# Minibinder variants against a Paenibacillus DUF2642 domain-containing protein

The target was a DUF2642 domain-containing protein from Paenibacillus.

Target sequence: MRSFLKPSRMTLMERLALHVKKDIALEAKDFSSEPGVLQKVGLHFIKVEEQYFIPGSLQEIVLLGTPPKHTGSNVVVRSTYRGNITGKILRTGTDFVELLIPTTEEDERDWVLIPYINVISIEKS

Starting binder sequence: NKELDELKEAMGKVLEKIADGKLSPEEIQDKKDRINDLLDVFYENIQDGEATEEELDVYVDSVAFVIKNDGKLPDEFYEEIYDLLLKFLKAQ

Computed backbone of the complex, before any changes:
């Protein structure tokens, strides 16, 4: 249980449900959404503004809002879509990893969920 | 955190009431673990100002969803879950 991976039994859909009524942004191949309000999380779909998405088919989901201050280990996530991602791990669910990824702006970090279909490996750094 | 552990225990008892003996011990424990993980996110969000009284329904619905995959809970259980979360939030 003391793994640097911070394992959780939560699914991606369960994790997203905790961000309902807050803004998210979506990344997929050849598609990036504007920030939009996560309206609803169903069994297979999420509603963002007036559109429906299948979260497991996305490359990543950016959670907008105040990210947590209490974080885990530094990791490198090898992705299928943008190479190596360096950041701090917050948790690994049953089908996603949650990360804080530093940006070029000082003190700014992206708060991101990445489905496992897009993850090759996670290494402690 | 003792208060978080007490919240987790209380929420587990709500799950057991709703299950009413119809779930195996393994199923109960799996649902308890899932609810406890959700409560960890709730606690983190309180500490960072992202969980407010106006947003408690999000957590209530999420807990209820873990408890019942296919349907709604009776209204008294939604109220019980809400009251537990609100009591904890106000104690922080």
């Amino acid at each position: 249980m003391r793994s640097f991976l911070k394992p959780s039994r939560m699914t991606l859909m369960e994790r997203l449900a905790l961000h309902v009524k807050k803004d998210i942004a979506l990344e997929a191949k050849d598609f990036s959404s504007e920030p939009g309000v996560l309206q609803k999380v169903g069994l297979h779909f999420i509603k963002v503004e007036e559109q429906y998405f299948i979260p497991g088919s996305l490359q990543e989901i950016v959670l907008l809002g105040t990210p947590p201050k209490h974080t885990g280990s530094n990791v490198v996530v090898r992705s299928t879509y943008r190479g190596n991602i360096t950041g701090k791990i917050l948790r690994t669910g049953t089908d996603f990893v949650e990360l804080l990824i530093p940006t070029t702006e000082e003190d700014e970090r992206d708060w991101v969920l990445i489905p496992y279909i897009n993850v090759i490996s996670i290494e402690k750094s | 955190n003792k208060e978080l552990d007490e919240l987790k225990e209380a929420m587990g008892k709500v799950l057991e009431k709703i299950a009413d003996g119809k779930l195996s011990p393994e199923e109960i424990q799996d649902k308890k673990d899932r609810i406890n993980d959700l409560l960890d996110v709730f606690y983190e969000n309180i500490q960072d100002g992202e969980a407010t009284e106006e947003e408690l329904d999000v957590y209530v619905d999420s807990v209820a969803f873990v408890i019942k995959n296919d349907g709604k809970l009776p209204d008294e259980f939604y109220e019980e879950i809400y009251d537990l979360l609100l009591k904890f939030l106000k104690a922080q």

All structures and binding outcomes described here were computed predictions, not measurements.

## D48N

The D48N variant's predicted grip on the target was far tighter than that of the starting design. In binder helix 2, Asp48 had only grazed target Pro68 and Lys69, whereas Asn48 hydrogen-bonded to the backbone of target Thr66 and lay against Thr66, Pro67 and Pro68. An amide can donate a hydrogen bond where a carboxylate cannot, which probably suited this loop. Elsewhere, binder Asp37 and Val41 gained contact with target Met10, and binder Glu54 formed a backbone hydrogen bond with target Lys21. D48N was carried forward.

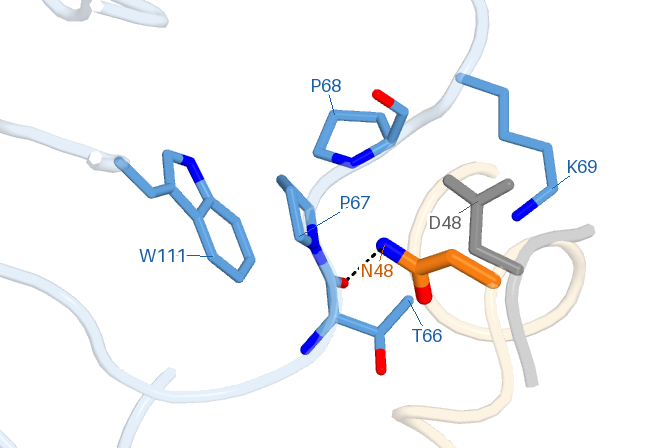
D48N, with the old side chain in gray, the new one in orange, and target Thr66, Pro67, Pro68, Lys69 and Trp111 in blue. Each close-up shows one of several predicted models, with close polar atoms joined by dashes; the description keeps to bonds found in a majority of the models.

## R34E

With R34E, the binder appeared in the prediction to bind far less tightly than the best design so far. Arg34, in binder helix 2, had rested against target Arg9 and formed a salt bridge with target Glu14. The variant could not be placed reliably, but a carboxylate here would plausibly repel Glu14. Arg34 was retained.

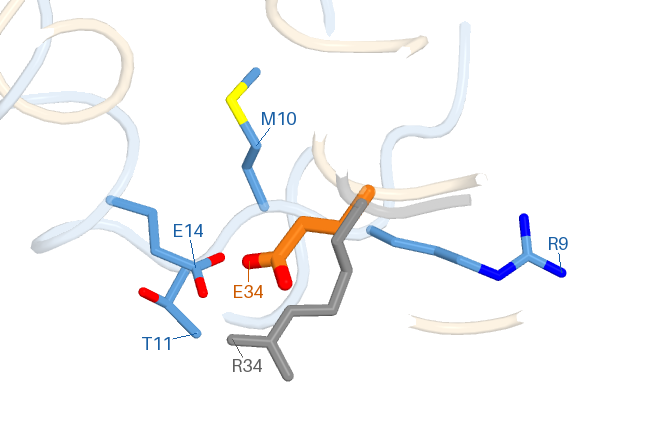
R34E laid onto the earlier design's pose, with target Arg9, Met10, Thr11 and Glu14.

## D33E/E50D

Computationally, the binder carrying D33E/E50D bound less well than the best design so far, and it was set aside. In helix 2, Glu33 preserved the packing and salt bridge with target Arg9. In the binder loop, Asp50 still paired with target Lys22 but lost the packing against target Gly65 and Thr66 and the hydrogen bonds to Thr66. The shorter reach of aspartate was the likelier cause, although neither mutation was tested alone.

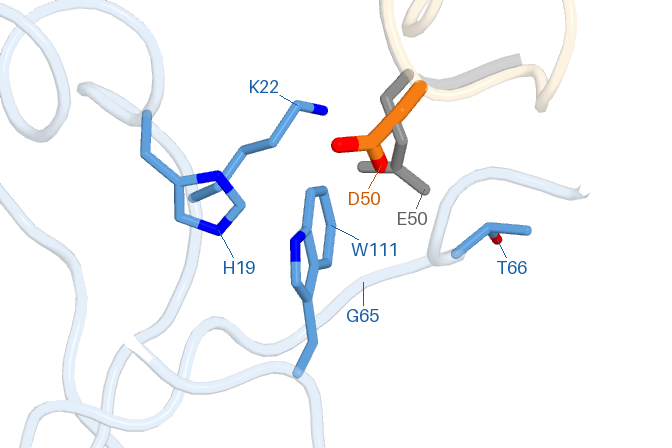
E50D with target His19, Lys22, Gly65, Thr66 and Trp111.

## E44K

For E44K, predicted binding was greatly weakened relative to the best design so far. Glu44, in binder helix 2, had formed a salt bridge with target Arg91. No dependable arrangement of the complex emerged with lysine, presumably because a complementary pair had become two positive charges. Glu44 stayed.

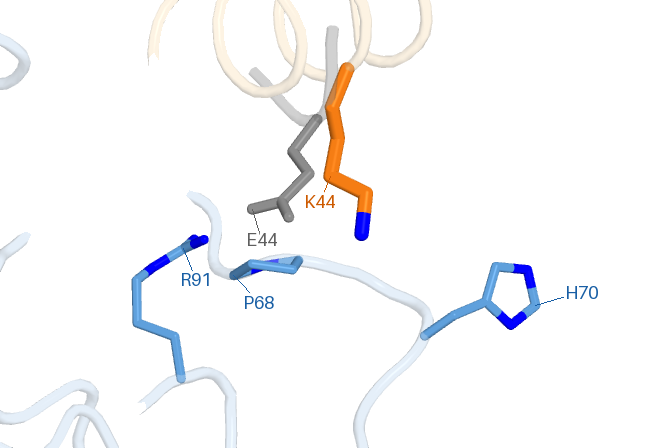
E44K with target Pro68, His70 and Arg91.

## Y59W

Y59W, when placed in the best design so far, shifted modelled binding unfavorably and was not kept. Tyrosine and tryptophan at this helix 3 position both contacted target Leu18, so the larger ring found no new partner. Binder Asp37 lost its contact with target Met10, but the local contacts did not explain the decline.

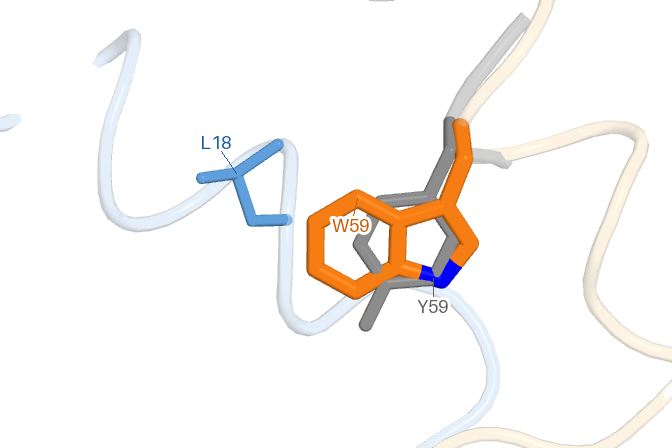
Y59W with target Leu18.

## N45I/N48V

The N45I/N48V variant's predicted grip was far looser than that of the best design so far, and both helix 2 mutations were dropped. Asn45 had made only marginal contact with target Leu18 and Trp111, while Asn48 had engaged the target loop from Thr66 to Pro68. The new contacts were too uncertain to describe. Valine's side chain cannot hydrogen-bond to Thr66, which may have mattered, but its effect could not be separated from that of Ile45.

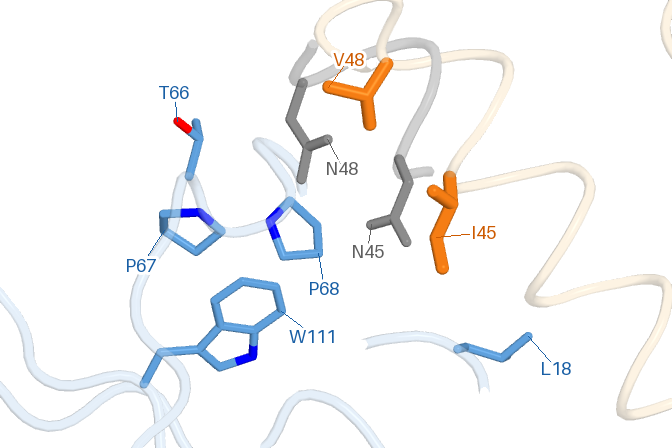
N45I and N48V with target Leu18, Thr66, Pro67, Pro68 and Trp111.

## D33Q/D57E

With D33Q/D57E, the binder was predicted to bind about as tightly as the best design so far, which it did not replace. Gln33 stayed against target Arg9 without the salt bridge. In helix 3, Asp57 had paired with target Lys21, but Glu57 found no lasting partner, and the backbone hydrogen bond between binder Glu54 and Lys21 also disappeared. These polar interactions therefore seemed dispensable.

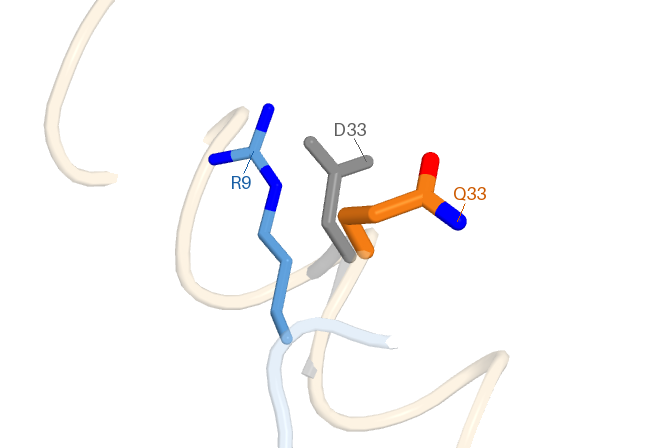
D33Q with target Arg9.

## V41I/V58I

Computationally, the binder carrying V41I/V58I compared very unfavorably with the best design so far. In helix 2, Ile41 kept valine's contacts with target Met10 and Leu18 and added Arg15 and Arg91. In helix 3, Ile58 kept target Val20 and Lys21 but lost Leu18, and binder Glu54 lost its bond to Lys21. Extra bulk at either site may have disturbed the fit around Leu18 despite the added contacts. Both valines were retained.

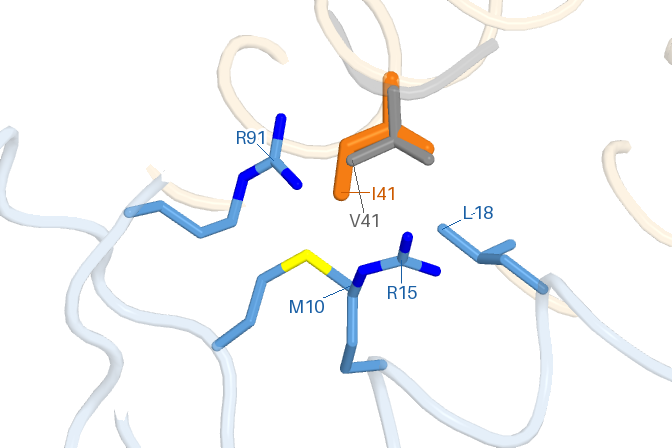
V41I with target Met10, Arg15, Leu18 and Arg91.

## N48I

For N48I, computed binding was much weaker than for the best design so far, so Asn48 stayed. Ile48 touched target Pro67 and Trp111 but gave up the contacts with Thr66 and Pro68, including the hydrogen bond. Binder Asp37, Glu50 and Glu54 also lost contacts with target Met10, Gly65 and Lys21, respectively. As aspartate had also fared far worse than asparagine, the position seemed to need a hydrogen-bond donor, with a neutral side chain alone being insufficient.

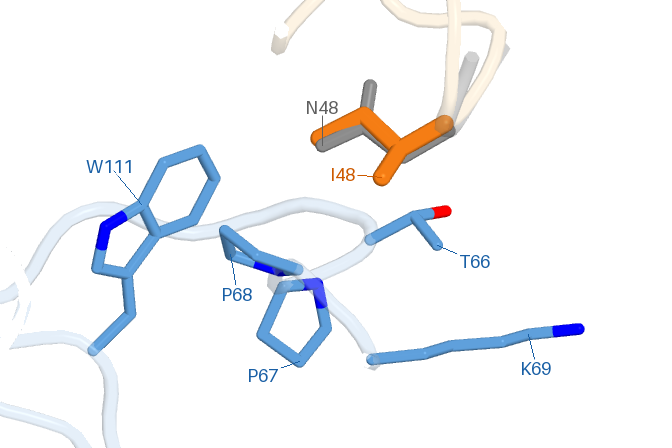
N48I with target Thr66, Pro67, Pro68, Lys69 and Trp111.

## E50T/V58M

E50T/V58M, introduced into the best design so far, sharply reduced predicted binding and was discarded. Glu50 had linked target Lys22 with Gly65 and Thr66, whereas the short, uncharged Thr50 scarcely reached Lys22 or Thr66. Met58 kept target Leu18 and Val20 but left Lys21, which also lost its bonds to binder Glu54 and Asp57. Losing the Glu50 network was a plausible cause, though the longer methionine could have contributed.

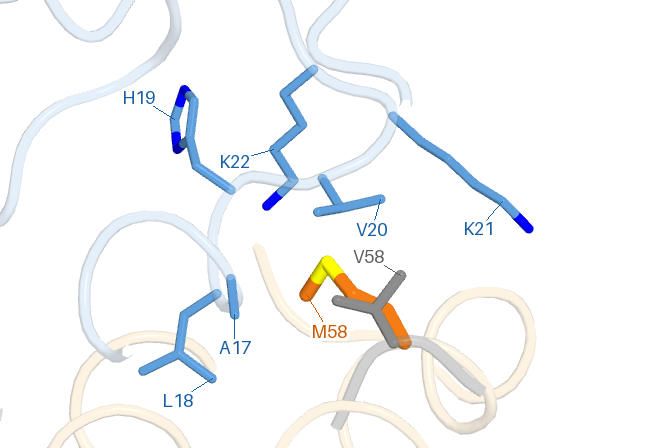
V58M with target residues Ala17 through Lys22.

## D57E/V58A

The D57E/V58A variant's modelled grip was looser than that of the best design so far, and it was not adopted. Neither new residue held a consistent contact, removing Asp57's salt bridge with target Lys21 and Val58's packing against target Leu18, Val20 and Lys21. Binder Asp37 and Glu54 again lost target Met10 and Lys21, respectively. Because D57E had been tolerated alongside D33Q, the likelier explanation was that alanine was too small for this patch.

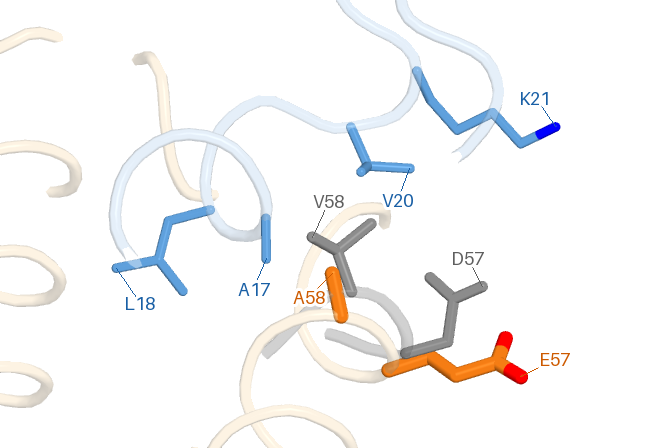
D57E and V58A with target Ala17, Leu18, Val20 and Lys21.

## E55N/V66L

With E55N/V66L, the binder was predicted to bind more tightly than the best design so far, and both mutations were carried forward. In the binder loop, Asn55 gave up Glu55's salt bridge and only brushed target Lys22. In helix 3, Leu66 settled against target Glu14, which valine had hardly reached. Binder Arg34 gained a hydrogen bond to the backbone of target Arg9, and binder Val41 and Glu50 gained contacts with target Arg15 and Trp111, respectively. Leucine's longer reach may have helped, but neither mutation was isolated.

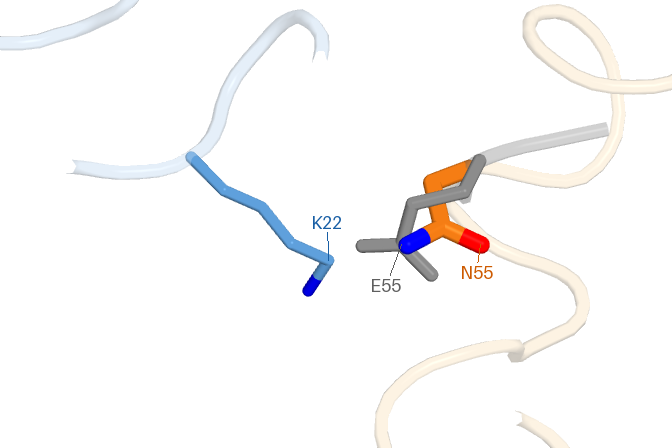
E55N with target Lys22.

## D30T/Y59G

Computationally, the binder carrying D30T/Y59G bound far less well than the best design so far and was rejected. Its position on the target was unresolved. Asp30, in helix 2, had formed a salt bridge with target Arg9, and Tyr59 had covered target Leu18. Threonine removed the charge, while glycine removed the ring and may have destabilized helix 3, so either could have been responsible.

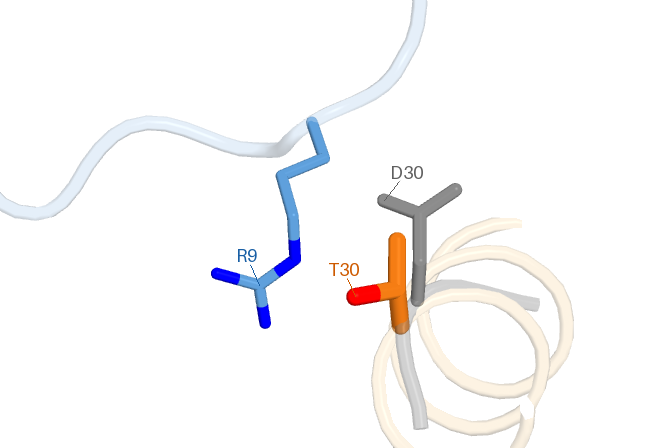
D30T with target Arg9.

## S62A/N69G

For S62A/N69G, predicted binding improved relative to the best design so far, and the pair was kept. In helix 3, Ser62 had only skimmed target Ala17 and Leu18, whereas Ala62 nestled against both. In a binder loop, Asn69 had lacked a stable contact, and Gly69 came just within reach of target Leu43. A small nonpolar side chain plausibly suited the Ala17 and Leu18 surface, and glycine may have eased the loop's turn, but their contributions were not separated.

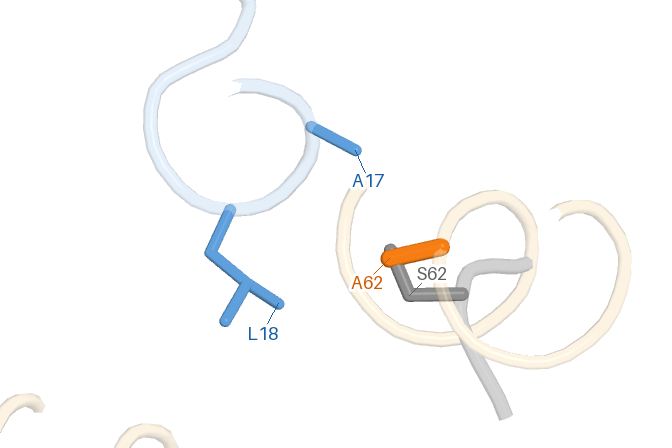
S62A with target Ala17 and Leu18.

## R34Y/A62V

R34Y/A62V, when placed in the best design so far, shifted computed binding strongly for the worse and was dropped. Tyr34 lay against target Arg9 and Glu14 but could not form arginine's salt bridge. Val62 contacted target Ala17 and Leu18 as alanine had, and binder Asp37 gained packing and a hydrogen bond with target Ser8. Together with R34E, this suggested a need for positive charge opposite Glu14, although crowding by valine could not be excluded.

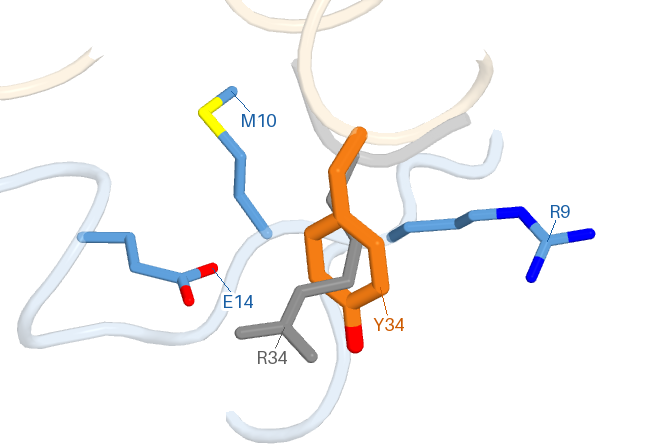
R34Y with target Arg9, Met10 and Glu14.

## E44K

Tested in the updated background, the E44K variant's predicted grip was again far looser than that of the best design so far. Binder Glu44 had still been paired with target Arg91, and lysine again left the complex without a reliable structure. The repeat supported the inference that this charge pair mattered, and Glu44 was retained.

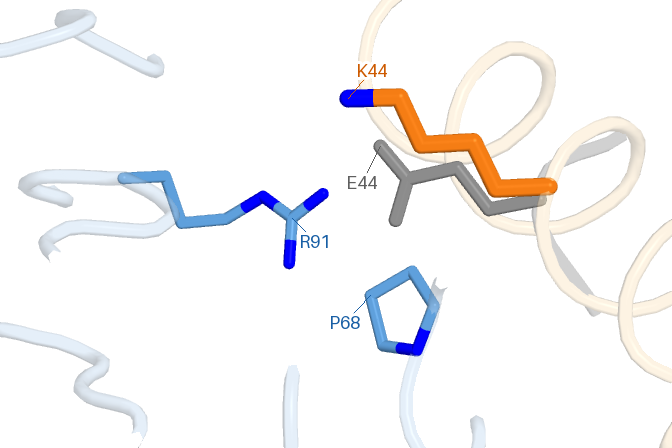
E44K laid onto the earlier design's pose, with target Pro68 and Arg91.

## D48N/E55N/S62A/V66L/N69G

The best design overall carried D48N/E55N/S62A/V66L/N69G. It was predicted to bind far better than the starting design, with a confidently modelled interface.

Final binder sequence: NKELDELKEAMGKVLEKIADGKLSPEEIQDKKDRINDLLDVFYENIQNGEATEENLDVYVDAVAFLIKGDGKLPDEFYEEIYDLLLKFLKAQ

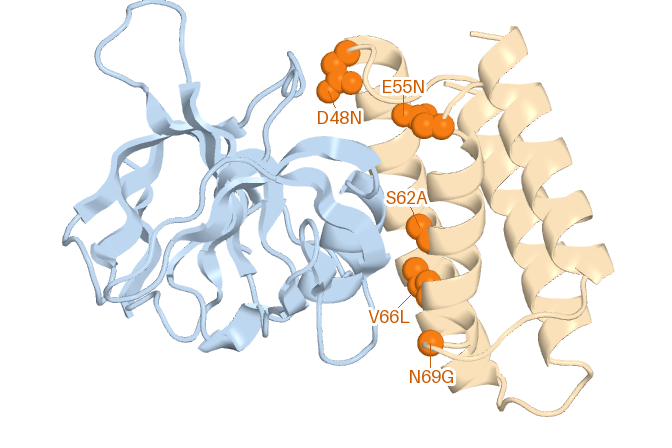
The whole final complex, with the target in pale blue, the binder in pale orange and the side chains that differ from the start as orange spheres.

The predictions favored a binder with well-placed polar anchors. The clearest evidence was for Arg34 opposite target Glu14, Glu44 opposite target Arg91, and the Asn48 amide at the backbone of target Thr66. Paired mutations also pointed to a long acidic side chain at binder position 50, spanning target Lys22 and Thr66. The salt bridges of binder Asp33 and Asp57 seemed less important.

Around target Ala17, Leu18 and Val20, the predictions favored closely fitted hydrophobic packing, supplied by binder Leu38, Val41, Val58, Tyr59 and Ala62. Binder Leu66 met target Glu14, and binder Phe65 covered target Met13, Glu14 and Val41 through Leu43, although Leu38 and Phe65 were never varied.

The changes to avoid, on these predictions, were charge reversal at binder positions 34 and 44, aspartate or a branched hydrophobic residue at 48, and tryptophan at 59. Less certainly, because the mutations came in pairs, they also included shortening Glu50, enlarging binder Val41 and changing the size of Val58 in either direction.